# Fitting two helices to an Arm DNA-binding domain

A tyrosine sits on a strand in the middle of this binding site, with prolines to one side and a cluster of arginines to the other. It belongs to our target, an Arm DNA-binding domain-containing protein from Bacteroidota.

Target sequence: MKKELDNTKATVRLRKSPYRKEWYLYIESYPVRVTGKETPQRVREYLNRAITTPIWDKSRTARTTDRSTSYKPKRDLNGIIQCKSELDQEACIYADNVRKLRQREYDNVSLYSDTELAQAEQKEKSQQNFIKYFASLLSG

The binder is a 65-residue miniprotein with two helices.

Starting design: SKEKEKLIKFYEDLQDNLIDEKDEIIEESKENGDSEKDTIEQANDIYDEYKEFFSDIIKRIKKLQ

Modelled complex:
């Protein structure tokens, strides 16, 4: 019962660069209980990695009524983003390894009852990684 | 049971809040200079993923005895 209440999903996502044809890898976790917030939050962790050859899933969503392209990356059965180049594929495997670690951390929080401490630790990590990503974006 | 109903309500409320999360994703992408069309399409895909995730959780809760 408590495990069902704390179902957090960690997902590897892409963010397009405004300057080059490349996409930054990040992990988004939701829903996350954050100390000091009344509602669950989306928490993002940027990985200081970019790819240039993602394969896109061309399937339509229920919201699309024309032939517009979805920006949904193609994923294998394990959720790993598929890429044309071997170098990009290795970056996506790395991102999935980090995702697995975050997913395990969230699953362990639901087992311990001390969610406030675990959420505070997760928020601190996410803020640190965001600061590093934001600073990196400004420099280059 | 009441516990089951509370869990279903919790995830239904998260689904109802997904519009606000989508709007936040769009706003963050605009701040980073992404095109509006690409931003909206990406936000719609993320919205659909979470909606499906919560729907699957709700289905599993409803099947609990």
């Amino acid at each position: 019962m408590k495990k069902e209440l704390d179902n957090t999903k960690a997902t590897v996502r892409l963010r397009k660069s405004p300057y080059r044809k490349e996409w930054y890898l990040y992990i988004e976790s939701y829903p996350v209980r954050v100390t000091g917030k009344e509602t669950p939050q989306r928490v993002r962790e940027y990985l200081n990695r970019a790819i240039t050859t993602p394969i896109w899933d061309k399937s339509r969503t229920a919201r699309t009524t024309d032939r517009s392209t979805s920006y949904k990356p193609k994923r294998d059965l394990n959720g790993i983003i598929q890429c044309k180049s071997e170098l990009d594929q290795e970056a996506c495997i790395y991102a999935d390894n980090v995702r697995k670690l975050r997913q395990r951390e969230y699953d362990n929080v639901s087992l311990y009852s001390d969610t406030e401490l675990a959420q505070a630790e997760q928020k601190e990590k996410s803020q640190q990684n965001f600061i590093k990503y934001f600073a990196s974006l400004l420099s280059g | 049971s009441k516990e089951k109903e509370k869990l279903i309500k919790f995830y239904e409320d998260l689904q109802d809040n997904l519009i606000d999360e989508k709007d936040e994703i769009i706003e963050e992408s605009k701040e980073n200079g992404d095109s509006e069309k690409d931003t909206i399409e990406q936000a719609n895909d993320i919205y659909d993923e979470y909606k499906e995730f919560f729907s699957d959780i709700i289905k599993r809760i409803k099947k609990l005895q």

All structures and binding effects here are a model's predictions, and none has been measured. Each mutant is compared with the parent sequence, the best design up to that point. Substitutions always refer to the binder.

## The first helix and its neighbors

The binder's L14 rests on the target's P31 and P40, its E28 forms salt bridges with the target's R42 and R44, and its I46 lies against the target's R13. Do L14I, E28H and I46V send binding up, down or nowhere? Far down, the model predicts, and it finds no reliable pose. Histidine gives up the negative charge that suits those arginines, though either reshaped hydrophobic side chain could also be responsible.

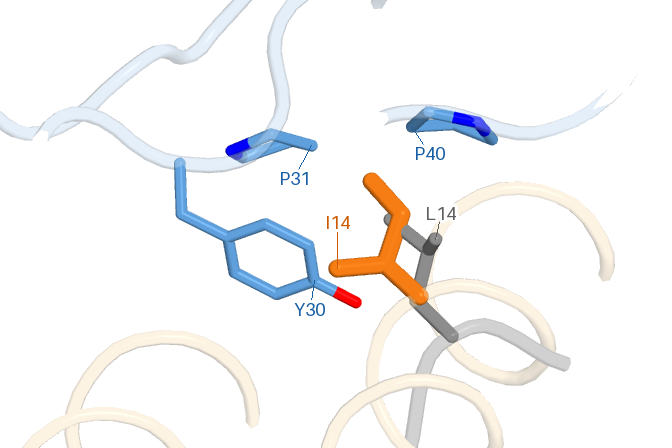
L14I laid onto the parent's pose near target Y30, P31 and P40, with the old side chain gray, the new one orange and target residues blue. In every panel, a dashed line is a polar contact in that particular model; a bond that most other predictions lack is treated as absent in the text.

Suppose we introduce L7A and N32F, where the leucine touches the target's L5 and the asparagine its R15. What happens? Predicted binding improves, and both substitutions carry forward. A7 has no stable contact, F32 lies against R15, and the binder's F10 picks up the target's P40. An aromatic ring makes a good partner for arginine's flat, charged tip, which may explain the gain, but the two changes are not separated.

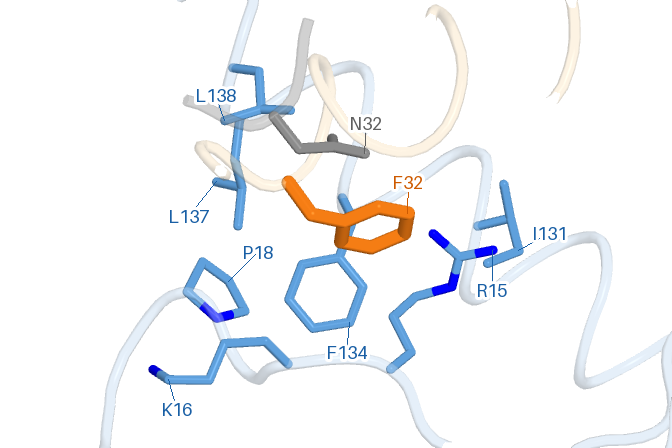
N32F beside target R15, K16 and P18.

The binder's S29 grazes the target's R15, while its T39 makes no lasting contact. What about S29Y with T39A? Computed binding weakens. Y29 reaches the target's R15 and hydrogen-bonds to its Y26, and A39 stays unengaged. Elsewhere, the binder's E24 and E28 lose their salt bridges to the target's R42, so making room for the ring may disturb more than it adds.

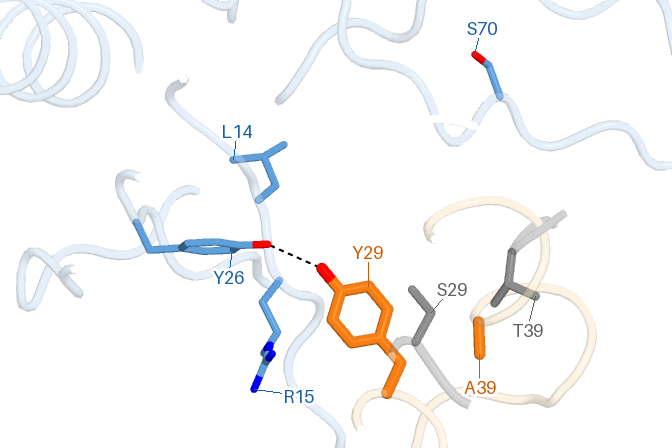
S29Y and T39A with target L14, R15, Y26 and S70.

The binder's F10 sits on the target's P40, and its I57 on the target's N7. Does binding fall with F10Y and I57V? No, it is predicted to rise, making this the parent sequence. Both residues keep their partners, while the binder's A7 and L64 now reach the target's L5 and E4. These modest changes may let the helix ends settle closer to the target.

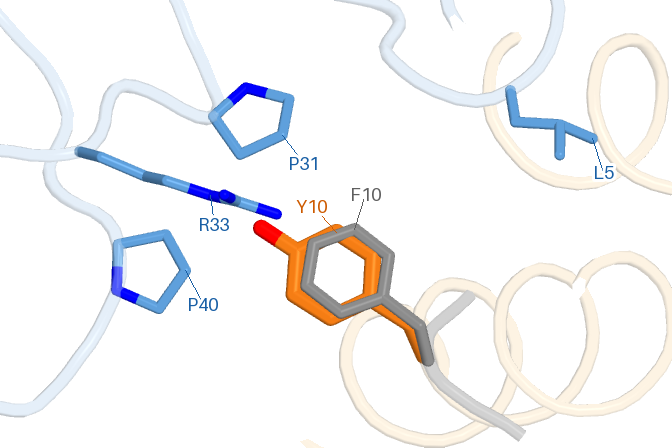
F10Y among target L5, P31, R33 and P40.

## The middle of the interface

The binder's E41 touches the target's S68, and its Y47 has no regular partner. Which way do E41D and Y47K move binding? Sharply down in the prediction, with no dependable placement for the binder. Aspartate keeps the charge but shortens the reach; the parent's sparse contacts here do not explain so large a loss.

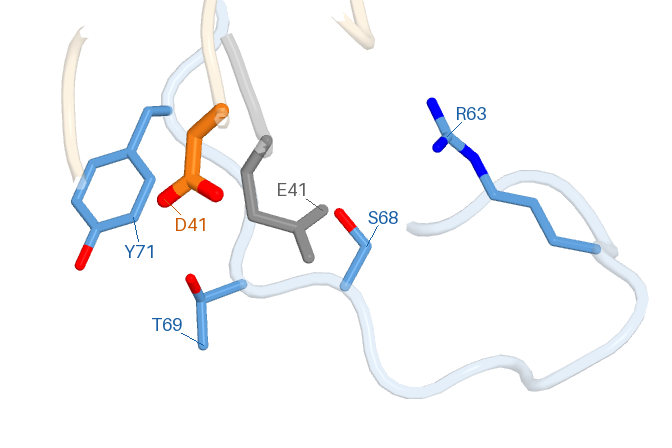
E41D laid onto the parent's pose near target R63, S68, T69 and Y71.

The binder's E21 leans on the target's Y30 and pairs with its R42, while the binder's F32 covers the target's R15. What if we make E21V and F32N? Binding would probably weaken greatly. The pose shifts, V21 keeps Y30 but loses the salt bridge, and N32 still touches R15. The binder's Y10 also leaves the target's P40. Removing both a charge pair and a ring may loosen the first helix.

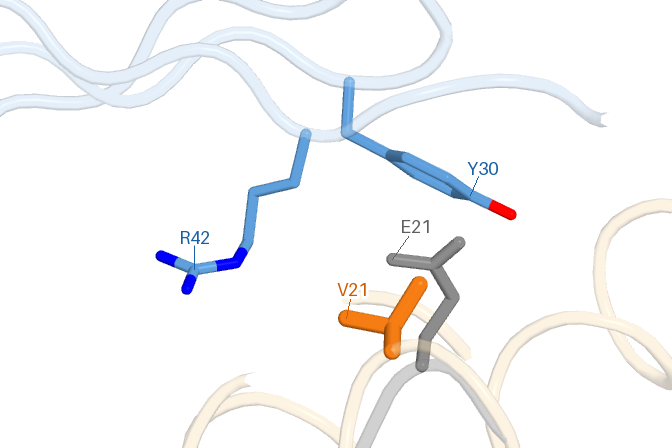
E21V near target Y30 and R42, with the old binder laid onto the new pose.

The binder's Y10 meets the target's P40, and its I46 the target's R13. How do Y10S and I46Y fare? They severely impair modelled binding and leave the pose uncertain. Serine offers proline little surface, and tyrosine may be too bulky beside R13.

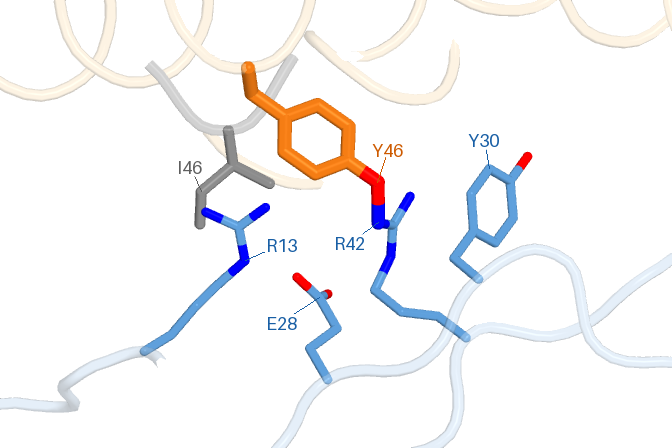
I46Y with target R13, E28, Y30 and R42.

## Along the second helix

The binder's F53 spans the target's N7 and K9, and its F32 rests on the target's R15. Is binding lower after F32N and F53M? Yes, much lower by prediction. N32 retains R15, but M53 holds only K9. The binder's V57 and R60 lose the target's N7, and its I61 loses the target's L5. That suggests the end of the second helix lifts away, although F32N may share the blame.

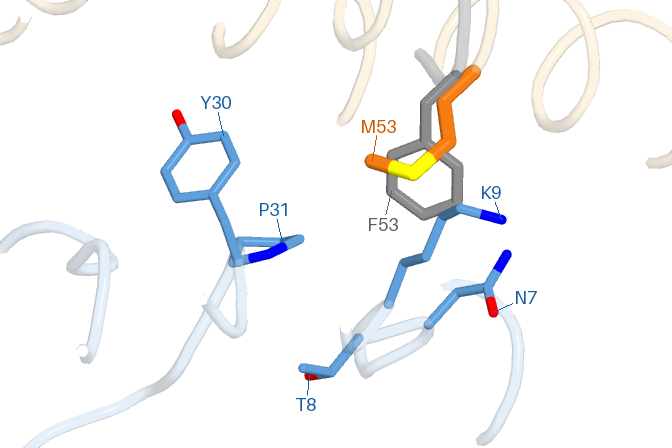
F53M near target N7, T8, K9, Y30 and P31.

The binder's E41 contacts the target's S68, its Q42 brushes the target's Y71, and its I46 meets the target's R13. Up, down or flat for E41H, Q42F and I46Y? Steeply down, according to the model, and no convincing pose emerges. Three rings close together could crowd this surface. I46Y is again involved, but never on its own.

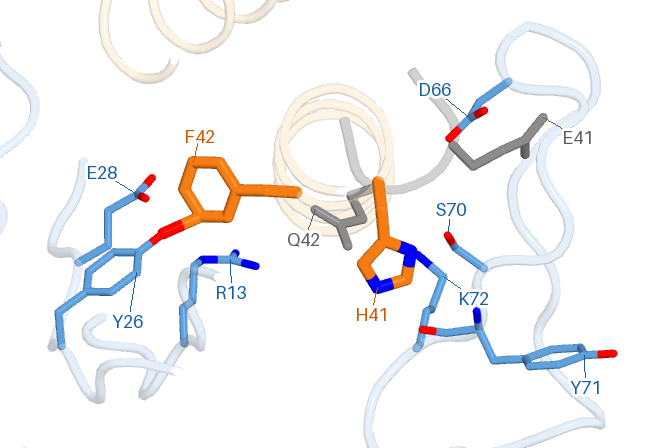
E41H and Q42F with target R13, Y26, S70, Y71 and K72.

The binder's E28 pairs with the target's R42 and R44, its D48 with the target's R63, and its F53 covers the target's N7 and K9. Suppose they become E28K, D48F and F53L: what follows? Binding is expected to drop a long way, and the binder cannot be placed reliably. Two acids facing arginines disappear, one replaced by a like charge that probably repels them.

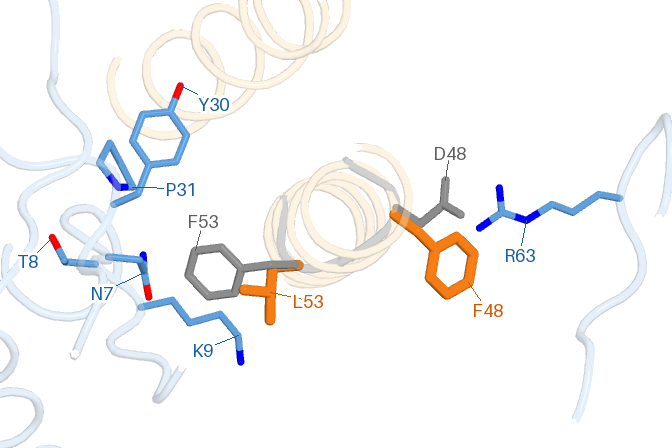
F53L and D48F laid onto the parent's pose near target N7, K9 and R63.

The binder's Y50 hydrogen-bonds to the target's R13 and E28 and lies against its Y30. The binder's E3 skims the target's M1 and L5, and its F53 sits on the target's N7 and K9. What of E3M, Y50R and F53L? They badly hurt predicted binding, and the pose is unresolved. Two central rings go at once, and an arginine at position 50 may sit poorly next to the target's R13.

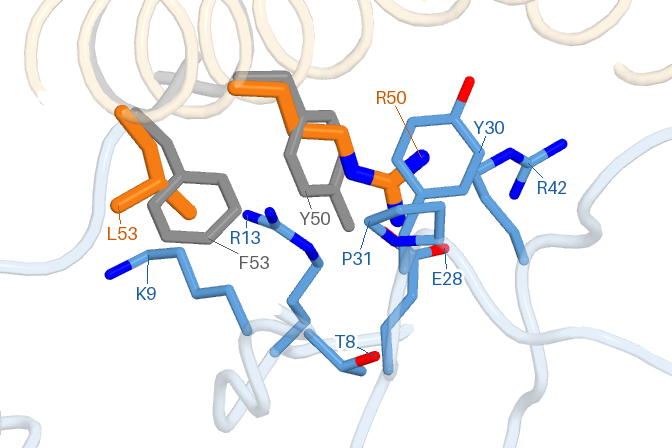
F53L and Y50R laid onto the parent's pose near target K9, R13, E28 and Y30.

## Charged contacts across the site

The binder's E21 touches the target's Y30 and pairs with its R42, and the binder's E49 pairs with the target's R13. Do E21Q and E49D reduce binding? Yes, heavily, in the model. The pose shifts, and Q21 hydrogen-bonds to the backbone of the target's P40 instead. D49 keeps R13 and adds a salt bridge to the target's K72. As with E21V, a neutral residue at position 21 accompanies a displaced binder, suggesting that this charge helps fix its position.

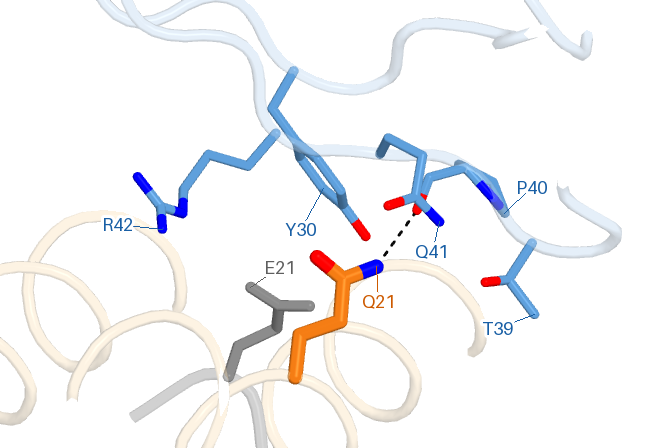
E21Q among target Y30, P40, Q41 and R42.

The binder's E3 lightly touches the target's M1 and L5, its D38 lies on the target's Y71, and its R60 hydrogen-bonds to the target's N7. Where do E3V, D38I and R60H take binding? The prediction is far down, without a trustworthy pose. Losing two acids may weaken attraction to this basic site, and histidine may fall short of N7.

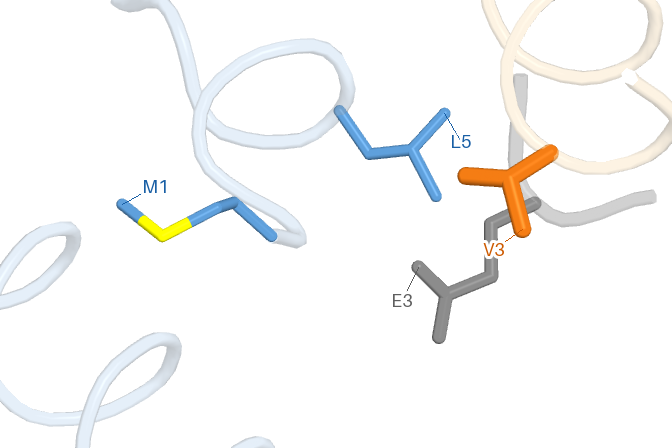
E3V beside target M1 and L5.

In this parent, the binder's S29 hydrogen-bonds to the target's R15, and its F53 covers the target's N7 and K9. What would S29A and F53D do? They would probably weaken binding. A29 loses its contact, D53 forms a salt bridge with K9, and the pose shifts, taking the binder's Y10 off the target's P40. The charge pair may partly make up for the missing ring, since the other mutants replacing F53 fare worse, though their accompanying substitutions differ.

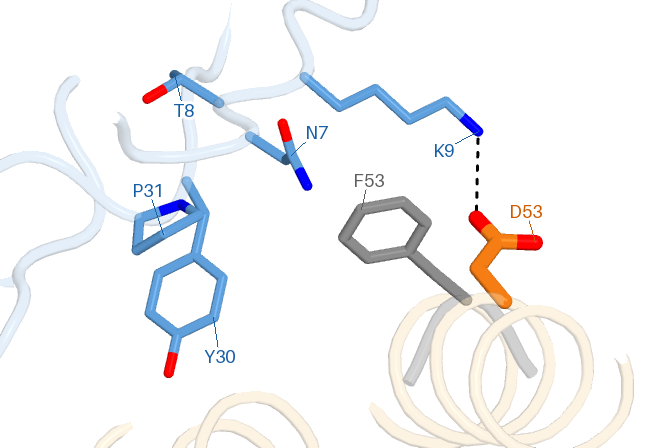
F53D near target N7, T8, K9, Y30 and P31.

## The flanks and the aromatic patch

The binder's N44 touches the target's R63, while its K22 and Y47 have no consistent partners. What is the effect of K22R, N44D and Y47K? They improve predicted binding, and all three join the parent sequence. None of the new residues makes a stable target contact, so the contacts leave the gain unexplained. With Y47K tolerated here, E41D looks the likelier cause of the earlier loss, though the context differs.

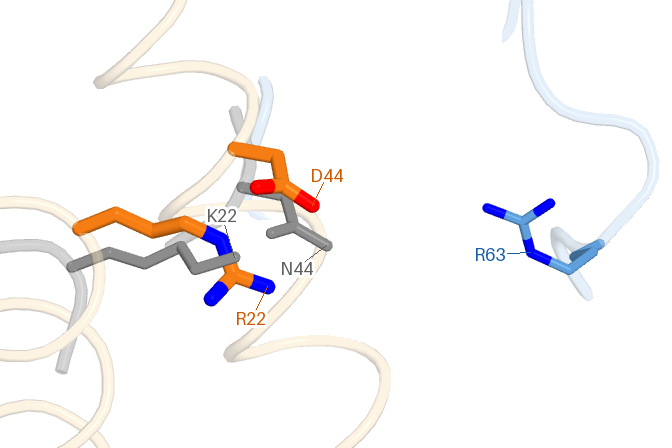
N44D and K22R with target R63.

The binder's F32 lies on the target's R15, and its F54 on the target's Y30 and P31. Does binding go down with F32N and F54L? Yes, the computed loss is large, and no firm pose is found. Leucine may cover the tyrosine and proline less well than a flat ring. Every mutant restoring N32 fares badly, although each carries a second substitution.

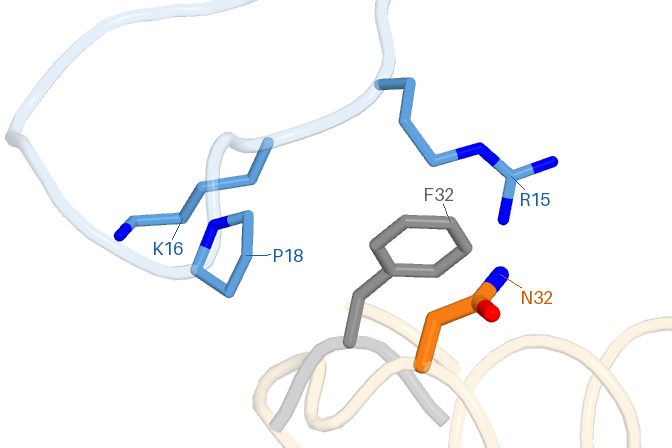
F32N laid onto the parent's pose near target R15, K16 and P18.

The binder's Y50 hydrogen-bonds to the target's R13 and E28 and touches its Y30, while the binder's V57 meets the target's N7. Do Y50M and V57N move binding up, down or not at all? Strongly down, the model says. M50 contacts the target's K9 and Y30 but loses the hydrogen bonds. N57 gains one to N7, yet the binder's Y11 loses its bonds to the backbone of the target's L5 and N7. Nonpolar contact alone seems a poor replacement for tyrosine's ring and hydroxyl.

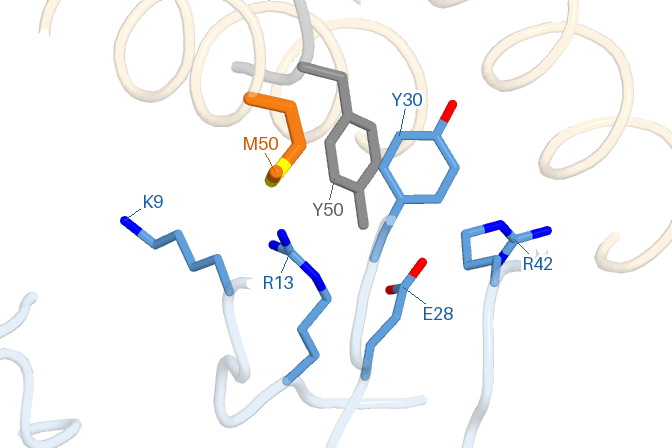
Y50M among target K9, R13, E28, Y30 and R42.

## What the target wants

The best design carries L7A, F10Y, K22R, N32F, N44D, Y47K and I57V. It is predicted to bind far better than the start, with a confidently modelled interface.

Final design: SKEKEKAIKYYEDLQDNLIDERDEIIEESKEFGDSEKDTIEQADDIKDEYKEFFSDVIKRIKKLQ

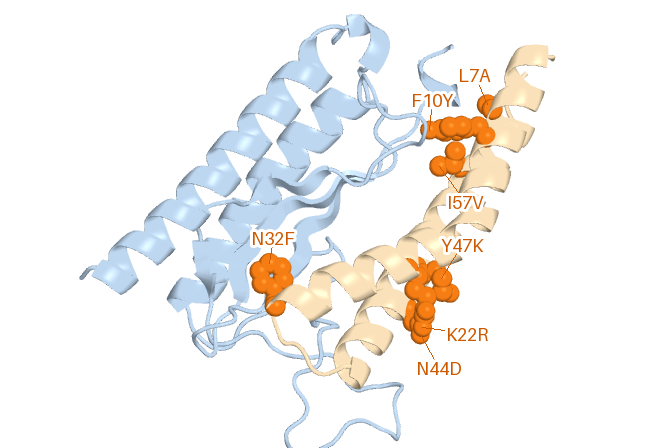
The final complex, with the target pale blue, the binder pale orange and side chains that differ from the start as orange spheres.

Since substitutions always come in groups, each position's role is an inference. The predictions favor acids facing the target's arginines: binder E21, E24 and E28 at R42, with E28 also reaching R44, and binder E49 at R13.

They also favor well-placed rings. Binder Y50 bridges the target's R13 and E28, F54 covers its Y30 and P31, F53 lies along its N7 to K9, F32 meets its R15, and Y10 sits on its R33 and P40. Binder Y11 adds hydrogen bonds to the target's backbone. Aliphatic side chains fill the gaps, with binder L14 on the target's prolines, I46 on its R13 and V57 on its N7.

The predictions argue against neutralizing or reversing the charge at binder positions 21 and 28, removing the interface rings, or adding bulky ones at 29, 42 and 46. They also caution against prizing a new hydrogen bond or salt bridge that costs established contacts elsewhere.